A nanobody against ribonuclease VapC

A tryptophan on one helix of ribonuclease VapC, from Actinomycetes, is the landmark of this binding site. Acidic side chains line the same helix, and a nearby stretch carries a basic cluster. The binder is a nanobody, numbered sequentially along its chain. Every structure here is a computed model, and every outcome is a prediction drawn from such models, not a measurement.

Target sequence: MTYLLDTNVLSETRKRNADPGVREWMSGTPLTAVHLSALTIGEVGRGITKVRTRGDGRQADVFAEWLDNVVETYADRIAPVTVDVARAWADQDLATRGSAVDQLIAATAKVHGWTVITRNTKDFEHTGVAVINPFTG

Starting nanobody: QVQLQESGGGLVQAGGSLRLSCAVSGISISSSFGYWYRQAPGKQRELVAIIFDFGGTQYADSAKGRFTISRDNTKNTVYLQMDNLKPEDTAVYYCNANLRGRKYWGQGTQVTVSS

Modelled complex:
């Protein structure tokens, strides 16, 4: 079983008091089974930019260091947005909810046959991908 | 200056256990990920286990259920407990930390598992 984390699940993993279900799911899941989208790296990076722009440079540096560790950890398992992904995105049911990033994450998972790990399962309805919500709260 | 020092390797019979230690100086491990890699002769170095800055863990499939990564923030040390060892676990084991865009490696500790 191979998985693709959405941005919210990844962001949860950096918290000192992360949701117990997310923590247990991560500990119980093999390293090689877990993938990220390049778009998720970008979304987290934009969040760091927002923190820095509001003048919280020390906190932004802490988040940037965390993101560097994430990129190192998942190096060969960060999926790009390819032409095949873009075509799968174009073919999605127009009833699909969620942001463009959520839609592209679903398209990435569709192309590879991966299961999306997300808190917001409704955002992936009508995408045709398998979805798991690891959160307990 | 950041330094990592592995210890705890050695020769062990199949089915046995070893506990590796990685003593870290120059940075606090509580704010960084801890990593264990291994490299068998003639093979590429492979990631074995990660401990995240919040304390969560992940493992390579070959290690899951047999190995446990942990840390002691008061001793600034990362550990790898290896149980039910197999000859295919024979390798040099390295700890690693990545901080401020730089990777820090220890010298490695040899683990040899005899059948």
């Amino acid at each position: 079983m191979t998985y693709l984390l959405d941005t919210n699940v990844l962001s949860e993993t950096r918290k000192r008091n992360a949701d117990p279900g997310v923590r247990e799911w991560m500990s119980g899941t093999p390293l090689t089974a877990v993938h990220l989208s390049a778009l998720t790296i970008g979304e987290v990076g934009r969040g760091i930019t927002k923190v820095r722009t509001r003048g919280d440079g020390r906190q932004a540096d802490v988040f940037a260091e965390w993101l560097d560790n994430v990129v190192e950890t998942y190096a060969d398992r960060i999926a790009p947005v390819t032409v095949d992904v873009a075509r799968a995105w174009a073919d999605q049911d127009l009833a699909t909810r969620g942001s463009a990033v959520d839609q592209l994450i679903a398209a990435t998972a569709k192309v590879h046959g991966w299961t999306v790990i997300t808190r917001n399962t409704k955002d992936f309805e009508h995408t045709g991908v398998a979805v798991i919500n690891p959160f307990t709260g | 200056q950041v330094q990592l020092q592995e210890s705890g390797g050695g020769l062990v019979q199949a089915g046995g256990s070893l506990r590796l230690s990685c003593a870290v100086s120059g940075i606090s491990i509580s704010s960084s990920f801890g990593y264990w890699y291994r490299q068998a002769p003639g093979k590429q170095r492979e990631l074995v286990a990660i401990i995240f800055d919040f304390g969560g863990t992940q493992y390579a499939d070959s290690a899951k259920g047999r190995f446990t990564i942990s840390r002691d923030n008061t001793k600034n040390t990362v550990y790898l407990q290896m149980d039910n060892l197999k000859p295919e676990d024979t390798a040099v084991y390295y700890c690693n930390a990545n901080l401020r865009g730089r990777k820090y490696w220890g010298q490695g500790t040899q683990v040899t598992v005899s059948s």

At the outset, the binder's CDR1 lies against the helix bearing the target's Trp66, and CDR3 meets the target's Glu65 and Glu72. CDR2 runs from the target's Arg14, Lys15 and Arg16 across to its Met26, Ser27 and Leu31.

The first round puts asparagine in place of the binder's Tyr35 (CDR1) and aspartate in place of Tyr59 (CDR2), and predicted affinity is lower than for the start. Tyr35 hydrogen-bonds to the target's Asn69 and Thr73, while Tyr59 pairs backbone to backbone with its Leu31. The variant cannot be placed reliably, so I can only suspect that the shorter side chains fall short.

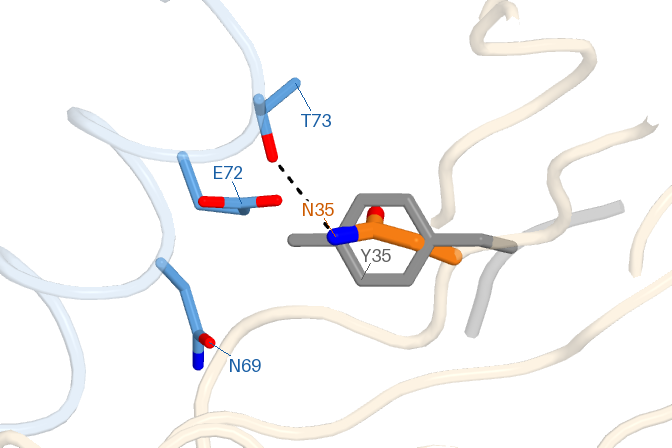
Asparagine in place of Tyr35, near the target's Asn69, Glu72 and Thr73, with the old side chain gray, the new one orange and target residues blue. The close-ups each come from a single predicted structure, whose polar contacts are dashed; the text follows the consensus of the predictions, so the two can differ.

The variant with isoleucine in place of Tyr35 and tyrosine in place of Phe54 (CDR2) is modelled to engage the target less strongly than the start. Isoleucine cannot make side-chain hydrogen bonds, and tyrosine adds a hydroxyl to a ring that rests against the target's basic cluster. The pose is again uncertain, so neither can be singled out.

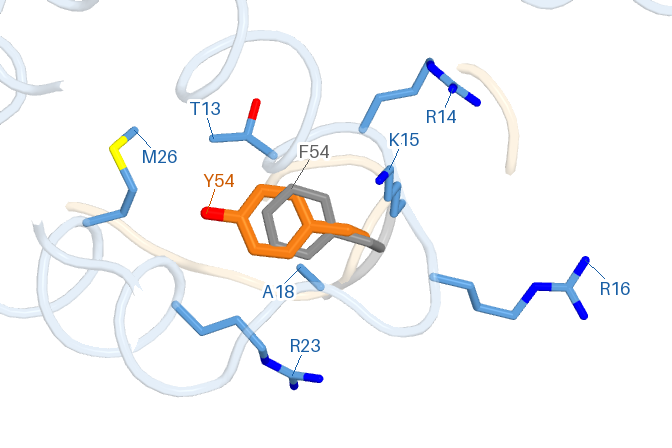
Tyrosine in place of Phe54, with target residues including Arg14, Lys15 and Arg16.

With asparagine installed in place of both Phe33 (CDR1) and Leu99 (CDR3), the nanobody is expected to be an inferior binder. Phe33 covers the target's Trp66, Asn69 and Val70, and Leu99 leans on its Glu65. Giving up nonpolar surface is a plausible cost, though there is no dependable pose to show it.

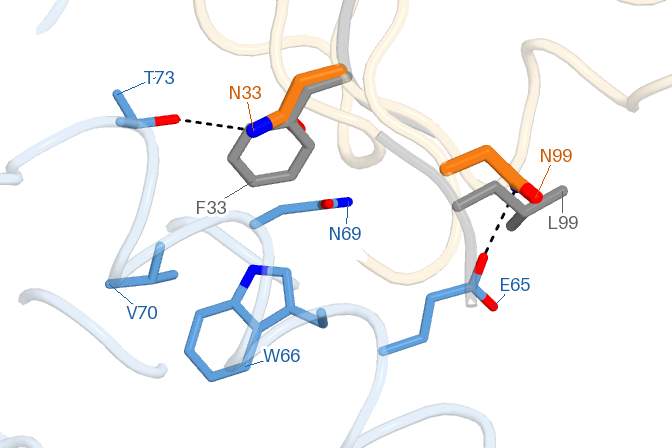
Asparagine in place of Phe33 and Leu99, near the target's Glu65, Trp66, Asn69 and Val70.

Next come methionine in place of Phe52 (CDR2) and histidine in place of Lys103 (CDR3), and the predicted call is little change in binding. Phe52 touches the target's Met26, and Lys103 forms a salt bridge with its Glu72. Neither seems indispensable, but the new contacts are unresolved. The start remains the best design so far.

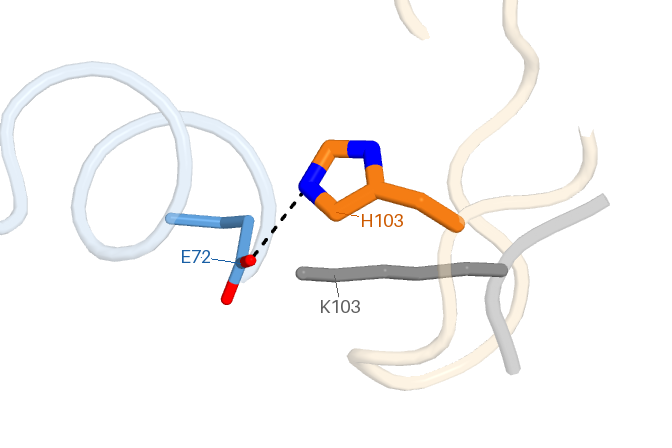
Histidine in place of Lys103, beside the target's Glu72.

For glutamine in place of Phe52 and arginine in place of Asn98 (CDR3), predicted affinity is far higher. Gln52 trades the contact with the target's Met26 for a hydrogen bond to its Trp66. Asn98 only grazed the acidic helix, whereas the longer, positive arginine makes a salt bridge to the target's Glu72. These gains apparently outweigh small losses at the binder's Thr57 and Lys64, and both mutations are carried forward.

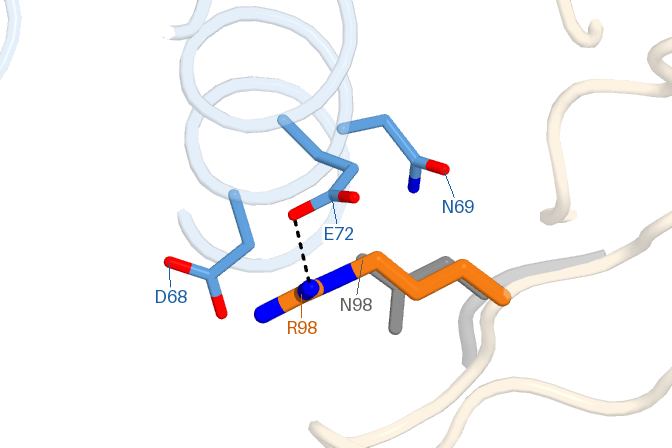
Arginine in place of Asn98, with the target's Asp68, Asn69 and Glu72.

The variant with glycine in place of Phe33 and leucine in place of Ile50 (CDR2) is computed to bind far less strongly than the best design so far. Glycine removes the ring that covers the target's Trp66, and leucine reshapes a side chain lying against its Leu31 and Thr73. I suspect the missing ring, but the model settles on no trustworthy pose.

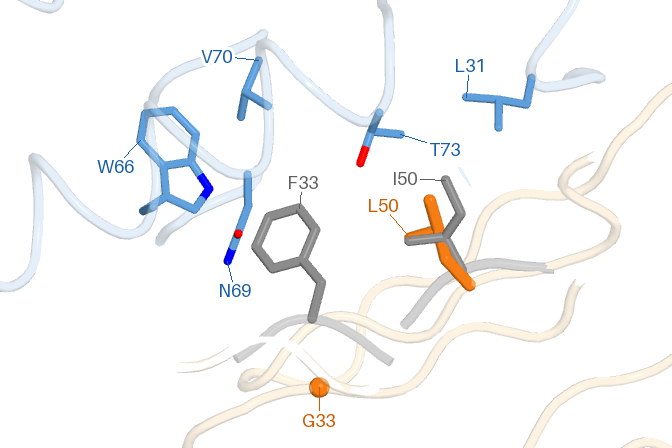
Glycine in place of Phe33 and leucine in place of Ile50, near the target's Leu31, Trp66 and Thr73.

With valine in place of Gly56 (CDR2) and arginine in place of Gly101 (CDR3), the prediction is a far superior binder. Both glycines made little or no contact. Val56 now nestles against the target's Thr13 and Met26, and Arg101 forms a salt bridge with its Asp68. Filled space and paired charges could each help, and both mutations are kept.

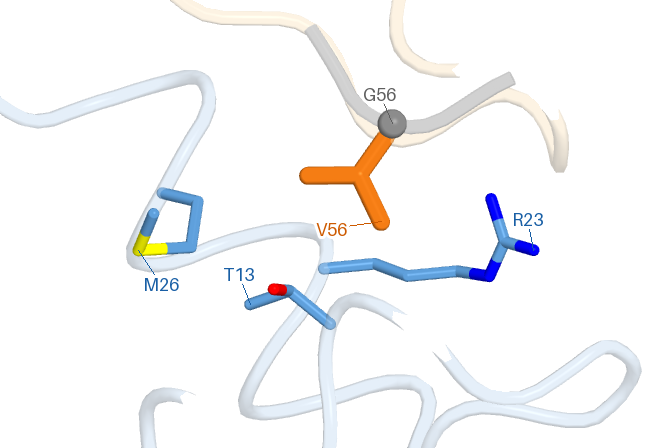
Valine in place of Gly56, with the target's Thr13, Arg23 and Met26.

The next round tries arginine in place of Gln58 and leucine in place of Tyr59, both in CDR2, and the call is a large drop in predicted binding. Arg58 keeps the glutamine's contacts, including a hydrogen bond to the target's Tyr74. Leu59, however, loses both the tyrosine's contact with the target's Ser27 and the backbone pairing with its Leu31. The binder's Ile50 and Val56 also lose packing, suggesting that the wider CDR2 surface is disturbed.

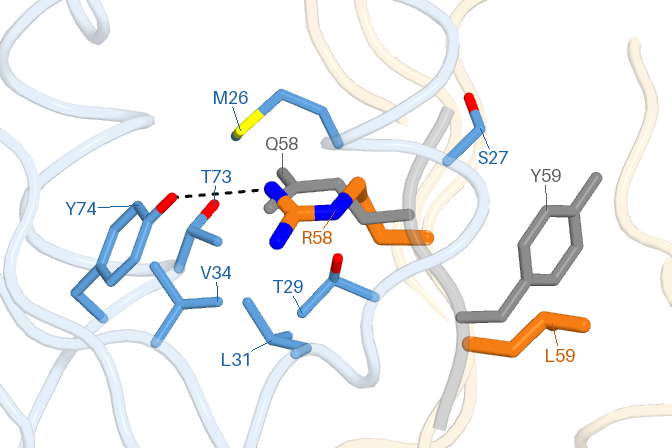
Arginine in place of Gln58 and leucine in place of Tyr59, near the target's Met26, Ser27, Leu31 and Tyr74.

For glutamate in place of Tyr59 and lysine in place of Arg100 (CDR3), computed affinity is far lower. Lys100 preserves the backbone hydrogen bond to the target's Glu65. Glu59 still pairs with the target's Leu31 but no longer covers its Ser27, and the binder's Thr57 loses its backbone bond to that serine. This points toward position 59, without isolating it.

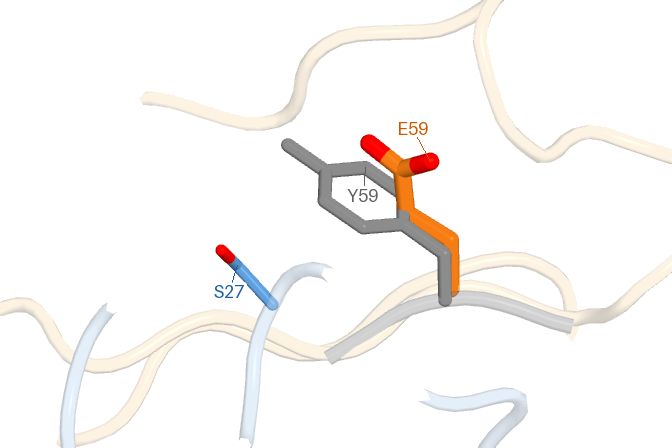
Glutamate in place of Tyr59, beside the target's Ser27.

The variant with histidine in place of Tyr35 and leucine in place of Phe54 is predicted to hold the target less strongly. His35 reaches the target's Thr73 but misses its Asn69. Leu54 stays against the target's Lys15 and Arg16, yet loses Arg14 and a backbone hydrogen bond to Arg23. Both replacements seem too small to span what the originals do.

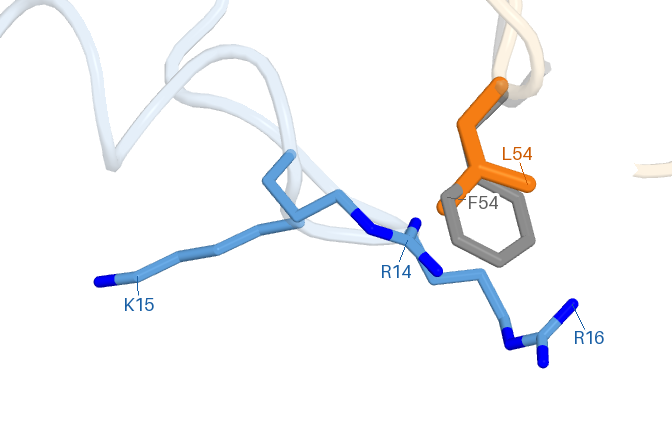
Leucine in place of Phe54, with the target's Arg14, Lys15 and Arg16.

With tyrosine in place of Phe33 and glutamate in place of Asp53 (CDR2), the nanobody is expected to prove a poorer binder. Tyr33 keeps the packing and adds a hydrogen bond to the target's Trp66, but the binder's Tyr35 loses its bond to the target's Asn69. Glu53 makes no lasting contact, where aspartate brushed Trp66. The new hydrogen bond apparently fails to cover the costs.

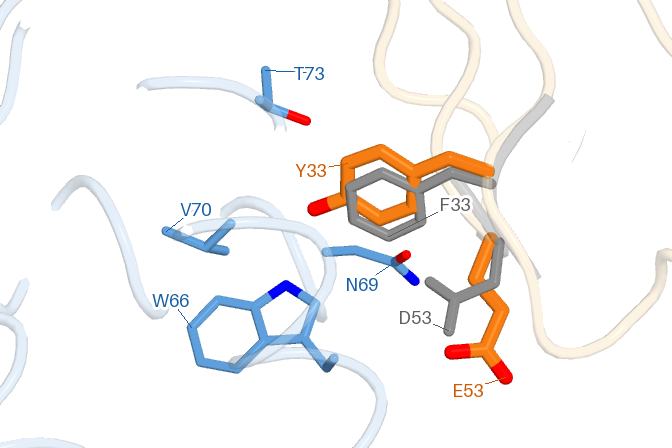
Tyrosine in place of Phe33 and glutamate in place of Asp53, near the target's Trp66, Asn69 and Val70.

Now phenylalanine returns in place of Gln52 and glycine in place of Arg101, and predicted binding hardly moves. The hydrogen bond to the target's Trp66 and the salt bridge to its Asp68 both disappear, while Phe52 touches its Thr13. This suggests that Arg98 and Val56 account for much of the earlier gains, although the two reversions could offset each other. Gln52 and Arg101 stay.

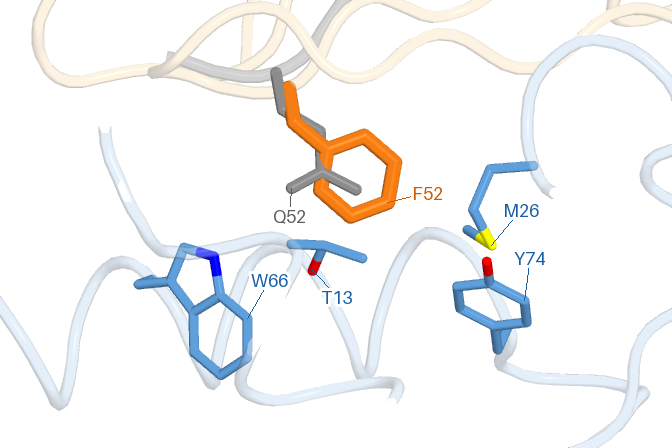
Phenylalanine in place of Gln52, with the target's Thr13, Met26, Trp66 and Tyr74.

For methionine in place of Ile50 and asparagine in place of Gly55 (CDR2), modelled affinity is similar to that of the best design so far. Met50 keeps the target's Thr73 but lets go of its Leu31. Asn55 makes a backbone hydrogen bond to the target's Arg23, which the glycine scarcely reached. The changes may cancel, and neither is kept.

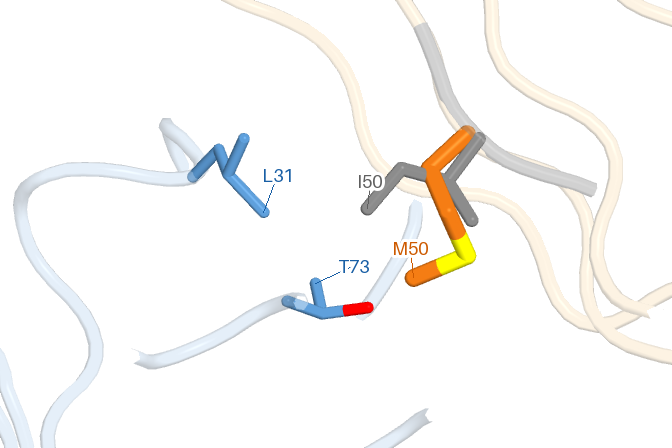
Methionine in place of Ile50, between the target's Leu31 and Thr73.

The variant with glycine in place of Phe33 and histidine in place of Tyr59 is computed to engage the target far less strongly. Gly33 abandons the target's Trp66 and Asn69, and His59 keeps the backbone pairing but stops covering the target's Ser27. The binder's Tyr35 also loses its bond to Asn69, and Arg98 its salt bridge. New hydrogen bonds from the binder's Thr57 and Arg98 do not appear to compensate.

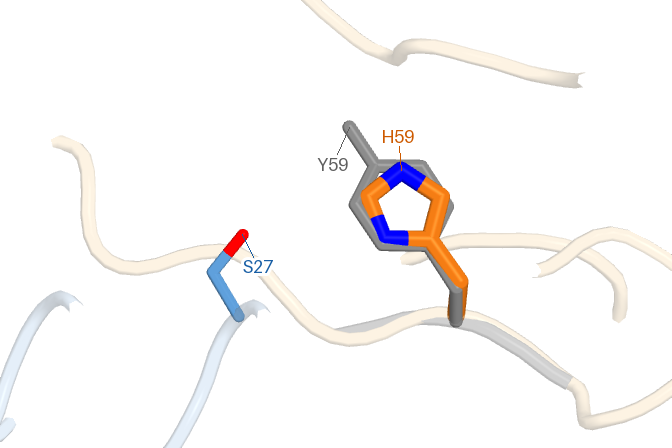
Histidine in place of Tyr59, beside the target's Ser27.

With phenylalanine in place of Tyr59 and lysine in place of Arg98, the prediction is a roughly equivalent binder. Phe59 keeps the tyrosine's contacts, implying that the six-membered ring matters more than the hydroxyl. Lys98 still lies against the target's Glu72 and bonds to the backbone of its Asp68, though without the salt bridge, so a long, positive side chain may suffice. Neither mutation is adopted.

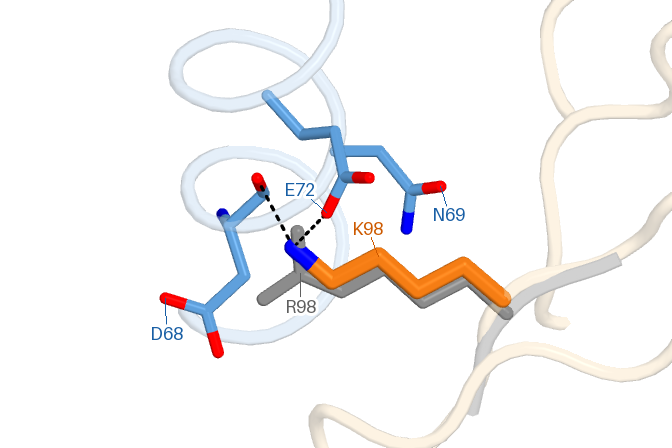
Lysine in place of Arg98, with the target's Asp68, Asn69 and Glu72.

Then come methionine in place of Gly34 (CDR1) and proline in place of Asp53, and the predicted call is enhanced binding. Neither new residue holds a steady contact with the target, and the old pair offered only the aspartate's graze of Trp66, so contacts do not explain the gain. Replacing a glycine and adding a proline might stiffen the loops, but that is conjecture. Both are kept.

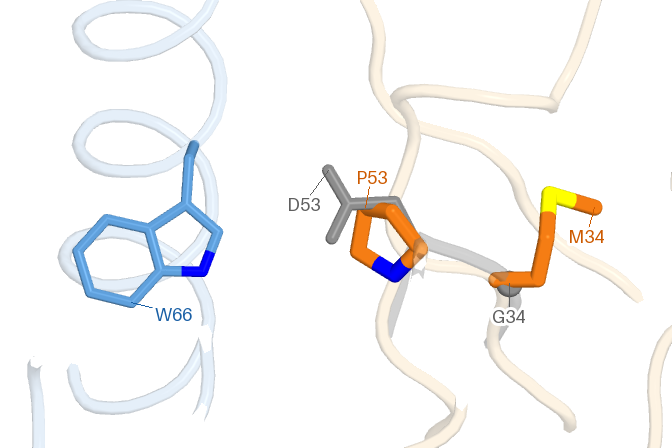
Proline in place of Asp53 and methionine in place of Gly34, with the target's Trp66.

This is the best design overall, carrying Met34, Gln52, Pro53, Val56, Arg98 and Arg101. Its interface is modelled with confidence, and it is predicted to bind far better than the start.

Final nanobody: QVQLQESGGGLVQAGGSLRLSCAVSGISISSSFMYWYRQAPGKQRELVAIIQPFGVTQYADSAKGRFTISRDNTKNTVYLQMDNLKPEDTAVYYCNARLRRRKYWGQGTQVTVSS

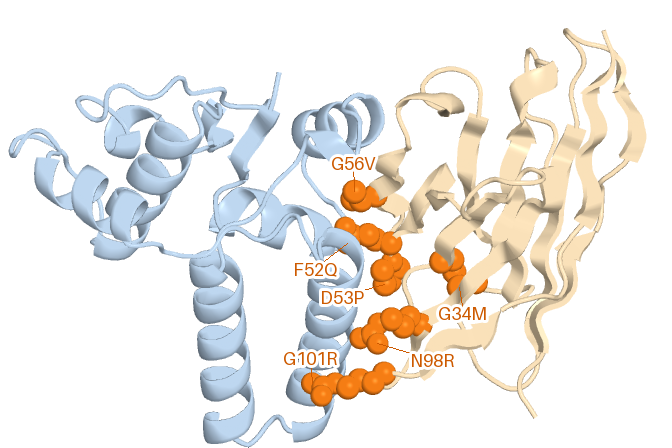
The whole final complex, with the target pale blue, the binder pale orange and the side chains that differ from the start as orange spheres.

Since the mutations came in pairs, the lessons for single positions are inferences. Against the target's Trp66 helix, the predictions favor phenylalanine at binder position 33, tyrosine at 35 to reach Asn69 and Thr73, and a long, positive side chain at 98 facing Glu72. In CDR2 they favor phenylalanine at 54 against the basic cluster, valine at 56 against the target's Thr13 and Met26, and tyrosine or phenylalanine at 59, covering Ser27 while the backbone pairs with Leu31. Met34 and Pro53 are favored together for reasons that remain unclear, and positions 52, 101 and 103 look more forgiving. They argue against shrinking the side chains at 33, 35 and 54, adding a hydroxyl at 33 or 54, or putting an acid, leucine or histidine at 59.